Building a three-helix minibinder against a TIGR02444 family protein

The target is a TIGR02444 family protein from a Pseudomonadales bacterium, and the sequence used may be only one domain of it. The site is a helical surface that asks for several kinds of chemistry at once. W8, C12, Y15, A16 and L111 offer greasy and aromatic surface. R78, K82, R103 and K107 form a strongly basic group, while E110 and E114 bring negative charge close by, with R75 also in the neighborhood. A binder has to bury nonpolar side chains and still put each charge beside a suitable partner.

Target sequence: MSAHESFWDYSCRVYALPGVSTLCLRLQNEHGQDVNMLLFAAWFAGTRGELSDALLQQALAFSQSWAGAVVRPLRGARGWLKETLEDLSPVSTLERDGMQELRTQIKALELRTEQYQQTRLEALVSDVVQALTARQQQHAMSVNLQRVAACYTQPSPALQEALSALCSALASA

The binder is a 67-residue minibinder that meets the target mostly through its second helix.

Starting design: MSEEKFNEIKKIALEAMKEAKDSKEIRELAYLALRFADIFYDDLEKEDVEEFRKEIEELLEEYEKKQ

In the starting model, binder Y31 and E28 sat around target W8 and C12, R35 paired with E114, and D43 faced the basic group. No experiment stands behind any of this: the structures, like the effects on binding, are computed predictions, and whether any of these designs really binds is unknown. Each variant below was built on the best-predicted design up to that point, called the reference; at first, that is the starting design.

1. The first variant carried the mutation R27M. R27 sits on helix 2 of the binder, where it lay against target C12. Methionine removes the positive charge but keeps a long, flexible side chain. The variant was predicted to bind about as well as the reference, which stayed unchanged. M27 still touched C12 and also reached R13. Contact with C12 probably depends more on the length of the side chain than on its charge, which would explain the small effect.

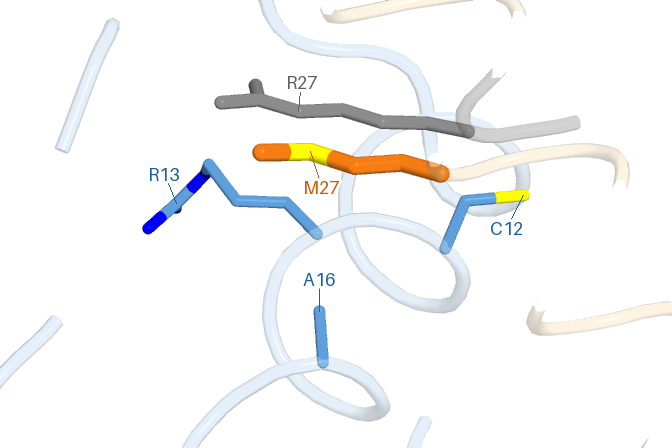
R27M, with the old side chain in gray, the new one in orange and target residues C12, R13 and A16 in blue. Here and below, any dashes link polar atoms that lie close in one sampled model; some don't hold up in repeat predictions, and the text doesn't count them.

2. The next variant combined Y31G and D43Q, both on helix 2. Y31 lay against target W8, S11, C12 and Y15 and hydrogen-bonded to Q118. D43 formed salt bridges with K82, R103 and K107. Together the mutations gave a poorer predicted binder, and the reference was kept. The model did not place this variant reliably, so its new contacts cannot be read. Glycine has no side chain to replace the tyrosine, and glutamine has no charge to offer the basic residues; either change could account for the loss, and this pair cannot separate them.

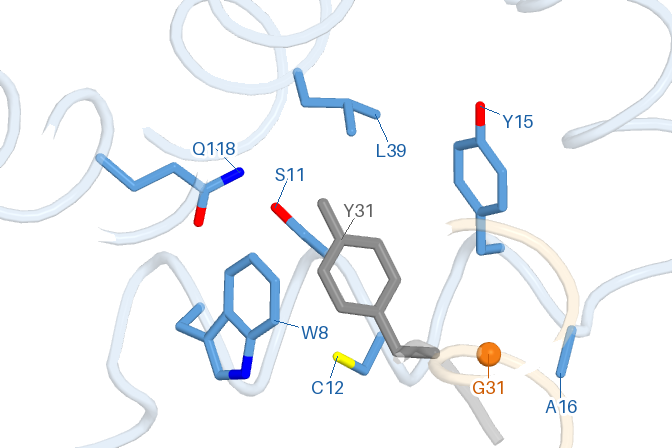
Y31G, shown with target residues W8, S11, C12, Y15, A16, L39 and Q118.

3. I39Y changed a helix 2 residue that rested on target E110 and L111. Tyrosine is larger and brings a hydroxyl group. There was no clear predicted gain or loss, so the starting design remained the reference. Y39 kept both old contacts, added K107, and hydrogen-bonded to E114. Nearby, F36 now met K107 and L111, and Y41 met L25. The contacts do not explain why these additions left the prediction level.

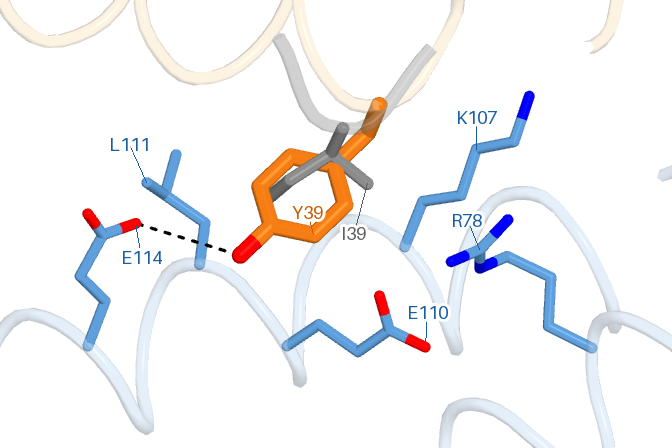
I39Y, shown with target residues R78, K107, E110, L111 and E114.

4. D43Y tested position 43 alone. In the reference, D43 made salt bridges with target K82, R103 and K107, and tyrosine offers an aromatic ring in place of that negative charge. The variant was a poorer predicted binder and was not carried forward. Its pose was too uncertain to show what Y43 touched. The likely reason is the lost charge, since a neutral side chain cannot form salt bridges with lysine or arginine.

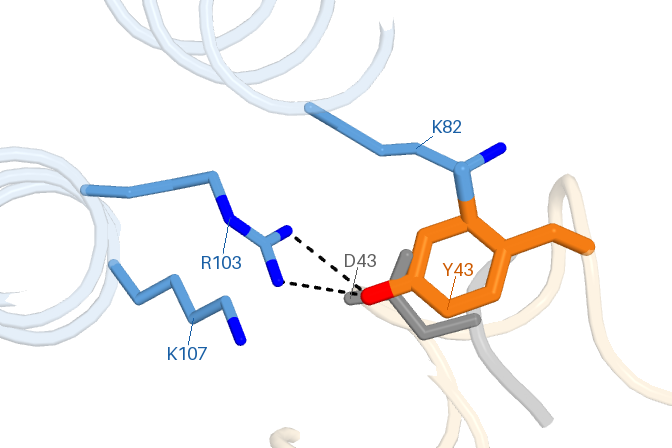
D43Y, shown with target residues K82, R103 and K107.

5. D43A took the same aspartate, with the same three salt bridges, down to a small methyl group. This removes the charge without adding bulk. Again the result was a predicted loss, and the reference stood. No dependable placement was obtained for A43 either. Because a small replacement and a large one both fell short, the missing negative charge is a more likely cause than a problem of size alone.

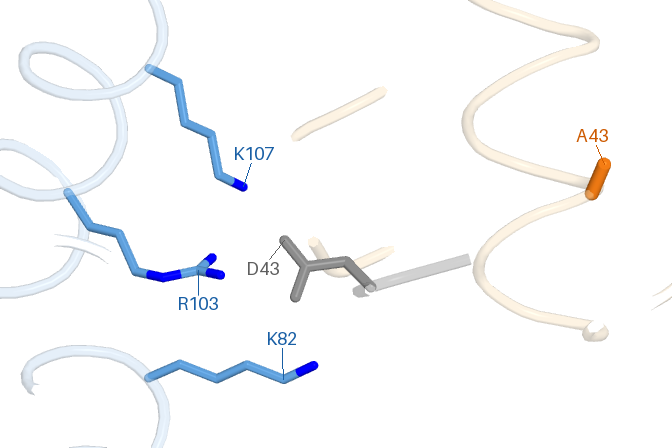
D43A, with the variant laid onto the earlier design's pose and target residues K82, R103 and K107 shown.

6. This variant joined D38N and I39R, neighbors on helix 2. D38 lay against target L25, and I39 against E110 and L111. The pair was a far better predicted binder, and both mutations passed into a new reference. N38 stayed beside L25 and its side chain hydrogen-bonded to Y15 and to the backbone of S21. R39 kept its contacts with E110 and L111, touched E114, and formed salt bridges with both glutamates, although it also came near the like-charged R75. R35 exchanged its hydrogen bond to Y15 for one to N36. A positive side chain beside two glutamates is a plausible source of the gain, but the two mutations were not tested apart.

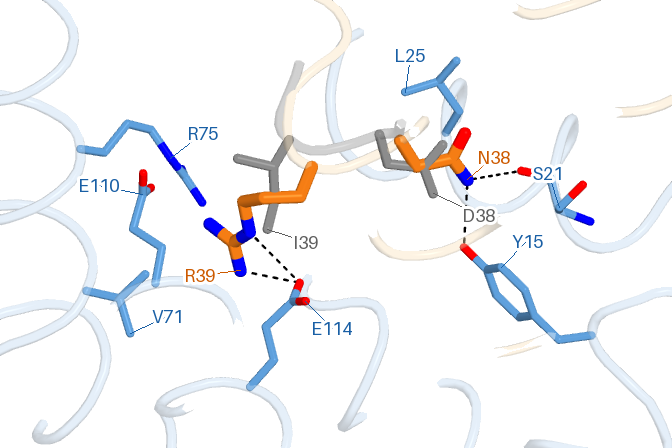
I39R and D38N, shown with target residues Y15, S21, L25, V71, R75, E110 and E114.

7. Three helix 2 mutations came together here: L34N, R39H and Y41I. In the reference, L34 lay against target Y15, A16 and S21, R39 paired with E110 and E114, and Y41 touched L25. The set brought a large predicted loss, and none of it was kept. The model gave no reliable pose, so the new contacts are unknown. Histidine is shorter than arginine and often neutral, which could weaken the pairing with the glutamates, but the other two changes may matter as much.

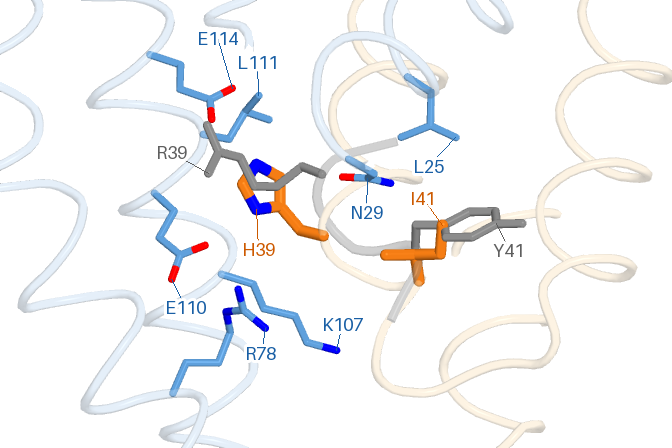
R39H and Y41I, shown with target residues L25, N29, R78, K107, E110, L111 and E114.

8. R39E, F40Y and E57D were combined next. R39 held its salt bridges to target E110 and E114, F40 lay against R78, K107 and L111, and E57, on helix 3, made only marginal contact with A16, P18 and G19. This was a much poorer predicted binder, and the reference did not change. E39 now paired with R75 but sat near E114, a like charge. Y40 kept only K107, and D57 had no lasting contact. Reversing the charge at position 39 probably hurt, though the share of each mutation is unresolved.

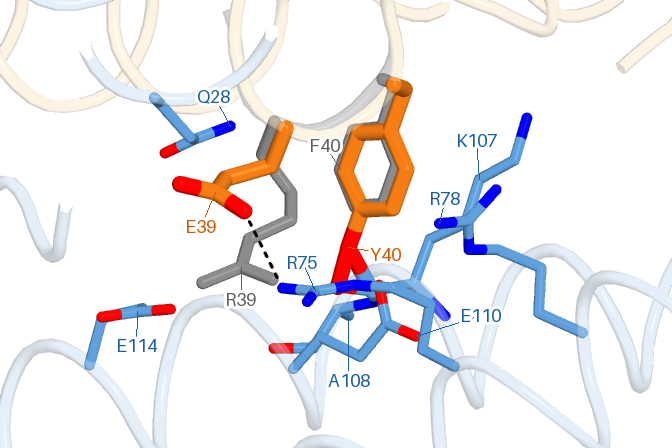
R39E and F40Y, shown with target residues Q28, R75, R78, K107, A108, E110 and E114.

9. K5E moved attention to helix 1. K5 had no lasting contact with the target in the reference, and the mutation replaces its positive charge with a negative one. It was a better predicted binder, so E5 was carried forward in a new reference. The new glutamate formed a salt bridge with target K107. The simplest inference is that an acid here suits the basic group, where a lysine had nothing to pair with.

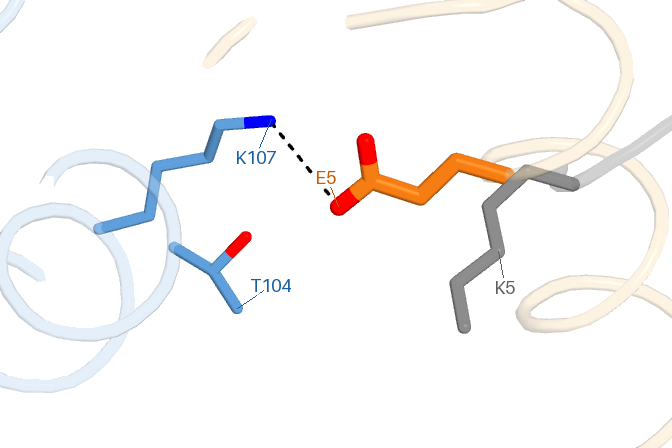
K5E, shown with target residues T104 and K107.

10. E3K, R27Y and L34Y made up the next variant. E3, on helix 1, had no lasting target contact. R27 touched target C12 and R13, and L34 lay against Y15, A16 and S21. The combination was a far poorer predicted binder and was dropped. K3 still met nothing, Y27 touched C12 and A16, and Y34 kept Y15 and S21 but not A16. Elsewhere, F36 lost its contact with L111. Tyrosine may be too large for the place L34 occupied, but the three mutations cannot be judged separately here.

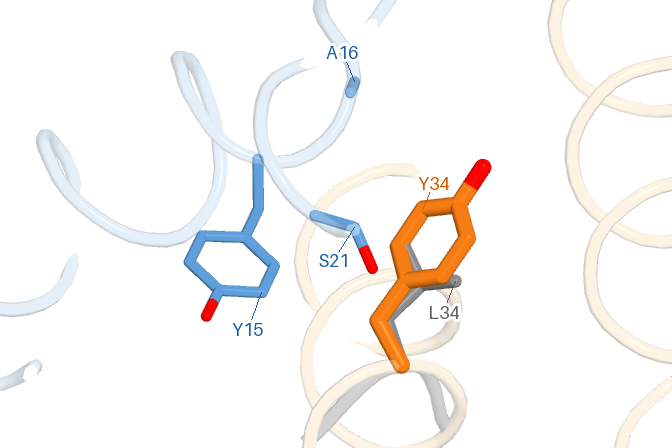
L34Y, shown with target residues Y15, A16 and S21.

11. R27Y and L34Y returned, this time with D42E. R27 and L34 had the same contacts as before, while D42 made a hydrogen bond to target K82 through its own backbone. Here too the predicted loss was large, and the reference held. Y27 and Y34 settled against the same residues as in the previous variant. E42 kept the backbone hydrogen bond and added a salt bridge with R78, which evidently did not offset the rest. The size of tyrosine at position 34 remains a possible cause, not an isolated one.

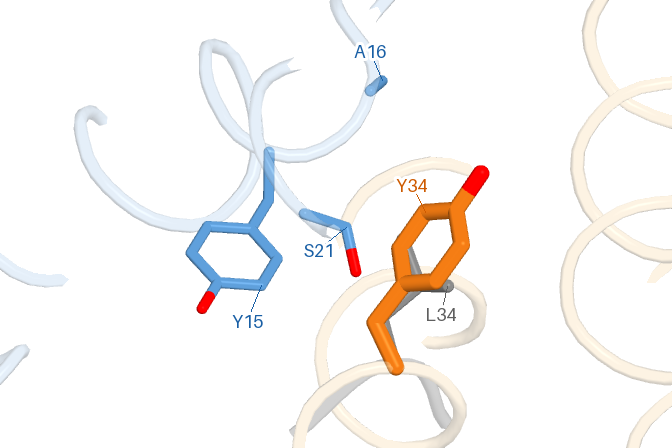
L34Y in the variant with R27Y and D42E, shown with target residues Y15, A16 and S21.

12. D43W revisited position 43 in the newer reference, where the aspartate formed salt bridges with target R78, K82, R103 and K107. Tryptophan is large, aromatic and uncharged. The variant was predicted to bind far less well, and D43 was retained. W43 found no lasting contact with the target. Around it, E28 lost its hydrogen bond to W8, while L32 gained contact with L111. As with the other replacements here, the likely cost is the loss of the charge that faced the basic residues.

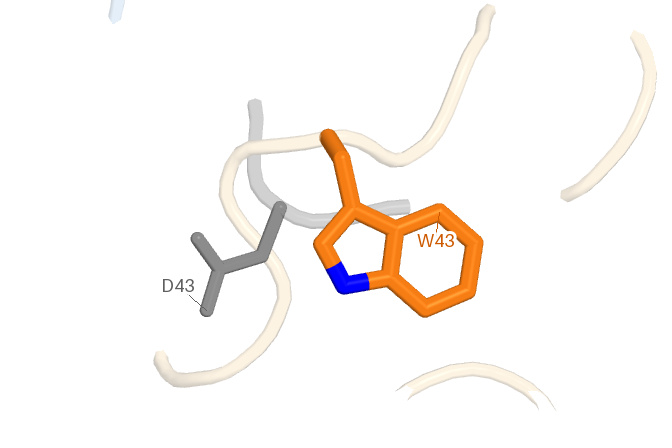
D43W, with the old binder laid onto the new pose; no target residue is close enough to be drawn.

13. R27Y and L34Y appeared once more, now with L29A. R27 touched target C12 and R13, L34 lay against Y15, A16 and S21, and L29 had no lasting target contact. The set was a poorer predicted binder, and the reference was unchanged. Y27 held C12 and R13 and added A16, Y34 again kept only Y15 and S21, and A29 still met nothing. Tyrosine's bulk at position 34 would fit this outcome too, but the other mutations cannot be excluded.

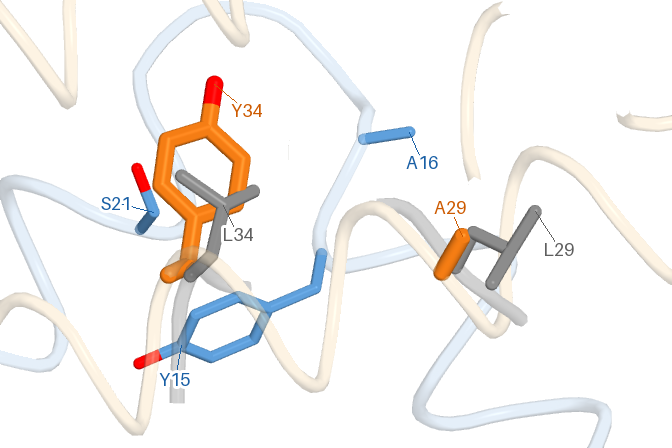
L34Y and L29A, shown with target residues Y15, A16 and S21.

14. D42E was then made alone. D42's backbone hydrogen bond to target K82 was its one notable contact, and glutamate simply extends the same acid by one carbon. The result was a predicted loss, and the reference remained. E42 came only marginally close to R78 and K82, and the neighboring D43 lost its salt bridge with K107. The longer side chain may have disturbed this stretch of the binder, but the contacts offer no firm explanation.

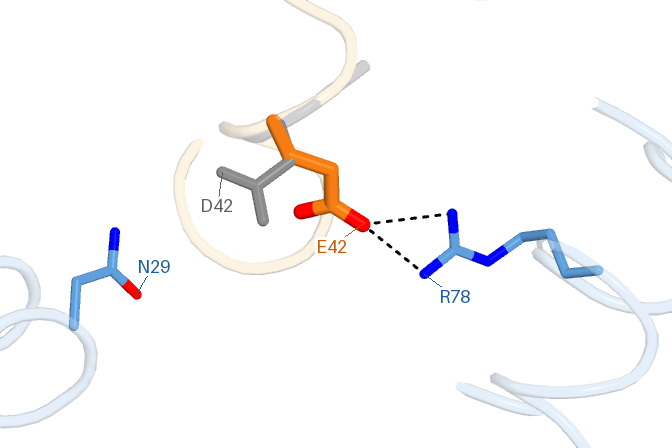
D42E, shown with target residues N29 and R78.

15. R27Y, A37L and D42E were combined on helix 2. R27 touched target C12 and R13, A37 had no lasting target contact, and D42 made its backbone hydrogen bond to K82. This was a better predicted binder, and all three mutations entered a new reference. Y27 lay against C12 and A16, L37 still met nothing, and E42 came only marginally near N29 and K82. The backbone of N38 gained a hydrogen bond to Q28, while D43 lost its salt bridge with K107. Tyrosine's aromatic ring may suit the nonpolar surface around C12 and A16. Since D42E alone had been a loss, the benefit seems to lie in R27Y, A37L or the combination.

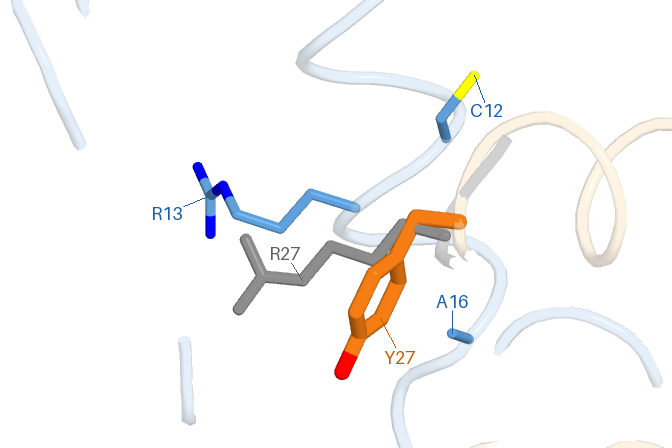
R27Y, shown with target residues C12, R13 and A16.

16. E5L, E28S and R39Y replaced three polar residues at once. E5 hydrogen-bonded to target T104 and paired with K107. E28 hydrogen-bonded to W8 and lay against W8 and C12. R39 hydrogen-bonded to Q28, formed a salt bridge with E114, and rested on E110 and L111. The predicted loss was large, so all three original residues stayed. No trustworthy pose came back, leaving the new contacts unknown. Leucine and tyrosine cannot replace the charges of E5 and R39, which is a reasonable explanation, but the mutations were not separated.

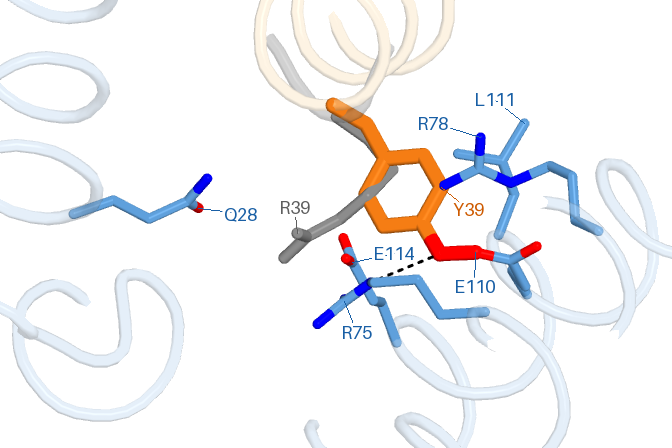
R39Y, shown with target residues Q28, R75, R78, E110, L111 and E114.

17. Y31F removed a single hydroxyl group. Y31 lay against target W8, S11, C12 and Y15 and hydrogen-bonded to Q118. The variant was a much poorer predicted binder, and Y31 was kept. F31 still touched the same four residues, but the hydrogen bond to Q118 was gone. With the ring's contacts intact, the missing hydroxyl is the likely reason, although small shifts elsewhere, such as R39 losing its contact with E110, may contribute.

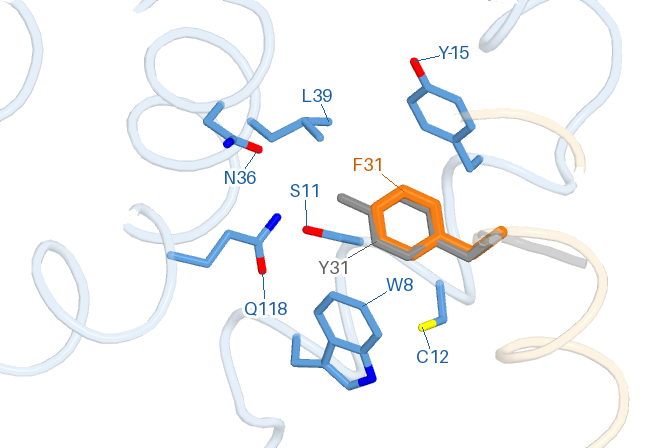
Y31F, shown with target residues W8, S11, C12, Y15, N36, L39 and Q118.

18. F36V trimmed an aromatic side chain on helix 2 that lay against target L111. Valine is also nonpolar but much smaller. It proved a far poorer predicted binder, and the reference stayed as it was. V36 still touched L111. At the edge of the interface, M1 lost its contact with K107, and E5 exchanged its hydrogen bond to T104 for a salt bridge with R103. The smaller side chain probably covers less of the nonpolar surface near L111.

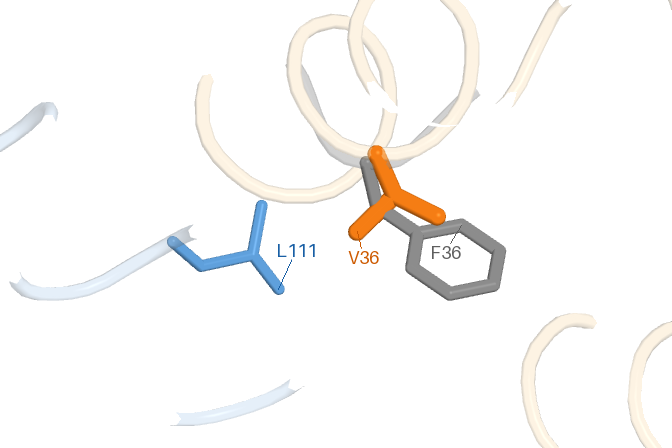
F36V, shown with target residue L111.

The best-predicted design overall was therefore the one from paragraph 15, which differs from the start by K5E, R27Y, A37L, D38N, I39R and D42E. It is a far better predicted binder than the starting design, and its modelled interface is confident.

Final design: MSEEEFNEIKKIALEAMKEAKDSKEIYELAYLALRFLNRFYEDLEKEDVEEFRKEIEELLEEYEKKQ

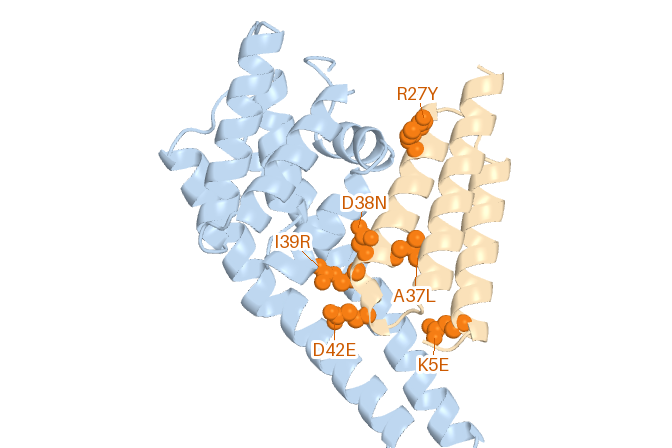
The whole final complex, with the target in pale blue, the binder in pale orange and the side chains that differ from the start as orange spheres.

What this target wants, as far as the predictions go, is a helix that matches its charges without giving up its nonpolar contacts. The clearest preference is for aspartate at binder position 43, facing K82 and R103. Alanine, tyrosine and tryptophan were each predicted to be worse there on their own, and glutamine was worse alongside Y31G. A neutral residue at this position is best avoided. Glutamate at position 5 adds a second acid for the basic group, pairing with K107.

Position 39 faces the opposite need. Arginine beside E110 and E114 came with the largest predicted gain, though D38N arrived with it. Tyrosine was no better than the original isoleucine, and replacing the arginine with histidine, glutamate or tyrosine accompanied large predicted losses, always among other mutations. An acid here risks repulsion from E114. Asparagine at position 38 is favored more tentatively, for its hydrogen bonds to Y15 and the backbone of S21.

Position 31 calls for tyrosine, whose ring covers W8, C12 and Y15 while its hydroxyl reaches Q118; phenylalanine supplied only the ring. Position 36 favors a large aromatic side chain against L111. At position 34, leucine looks preferable to tyrosine or asparagine, but neither was tested alone.

Some positions remain open. Position 27 tolerated methionine, and tyrosine there appeared in both poorer and better sets, so its value seems to depend on its neighbors. Glutamate at position 42 was unfavorable alone yet present in the best design, and leucine at 37 has no visible contact to explain a role. For further design, the predictions favor keeping the acids at 5 and 43, the arginine at 39, and the aromatic residues at 31 and 36, while testing the uncertain positions one at a time.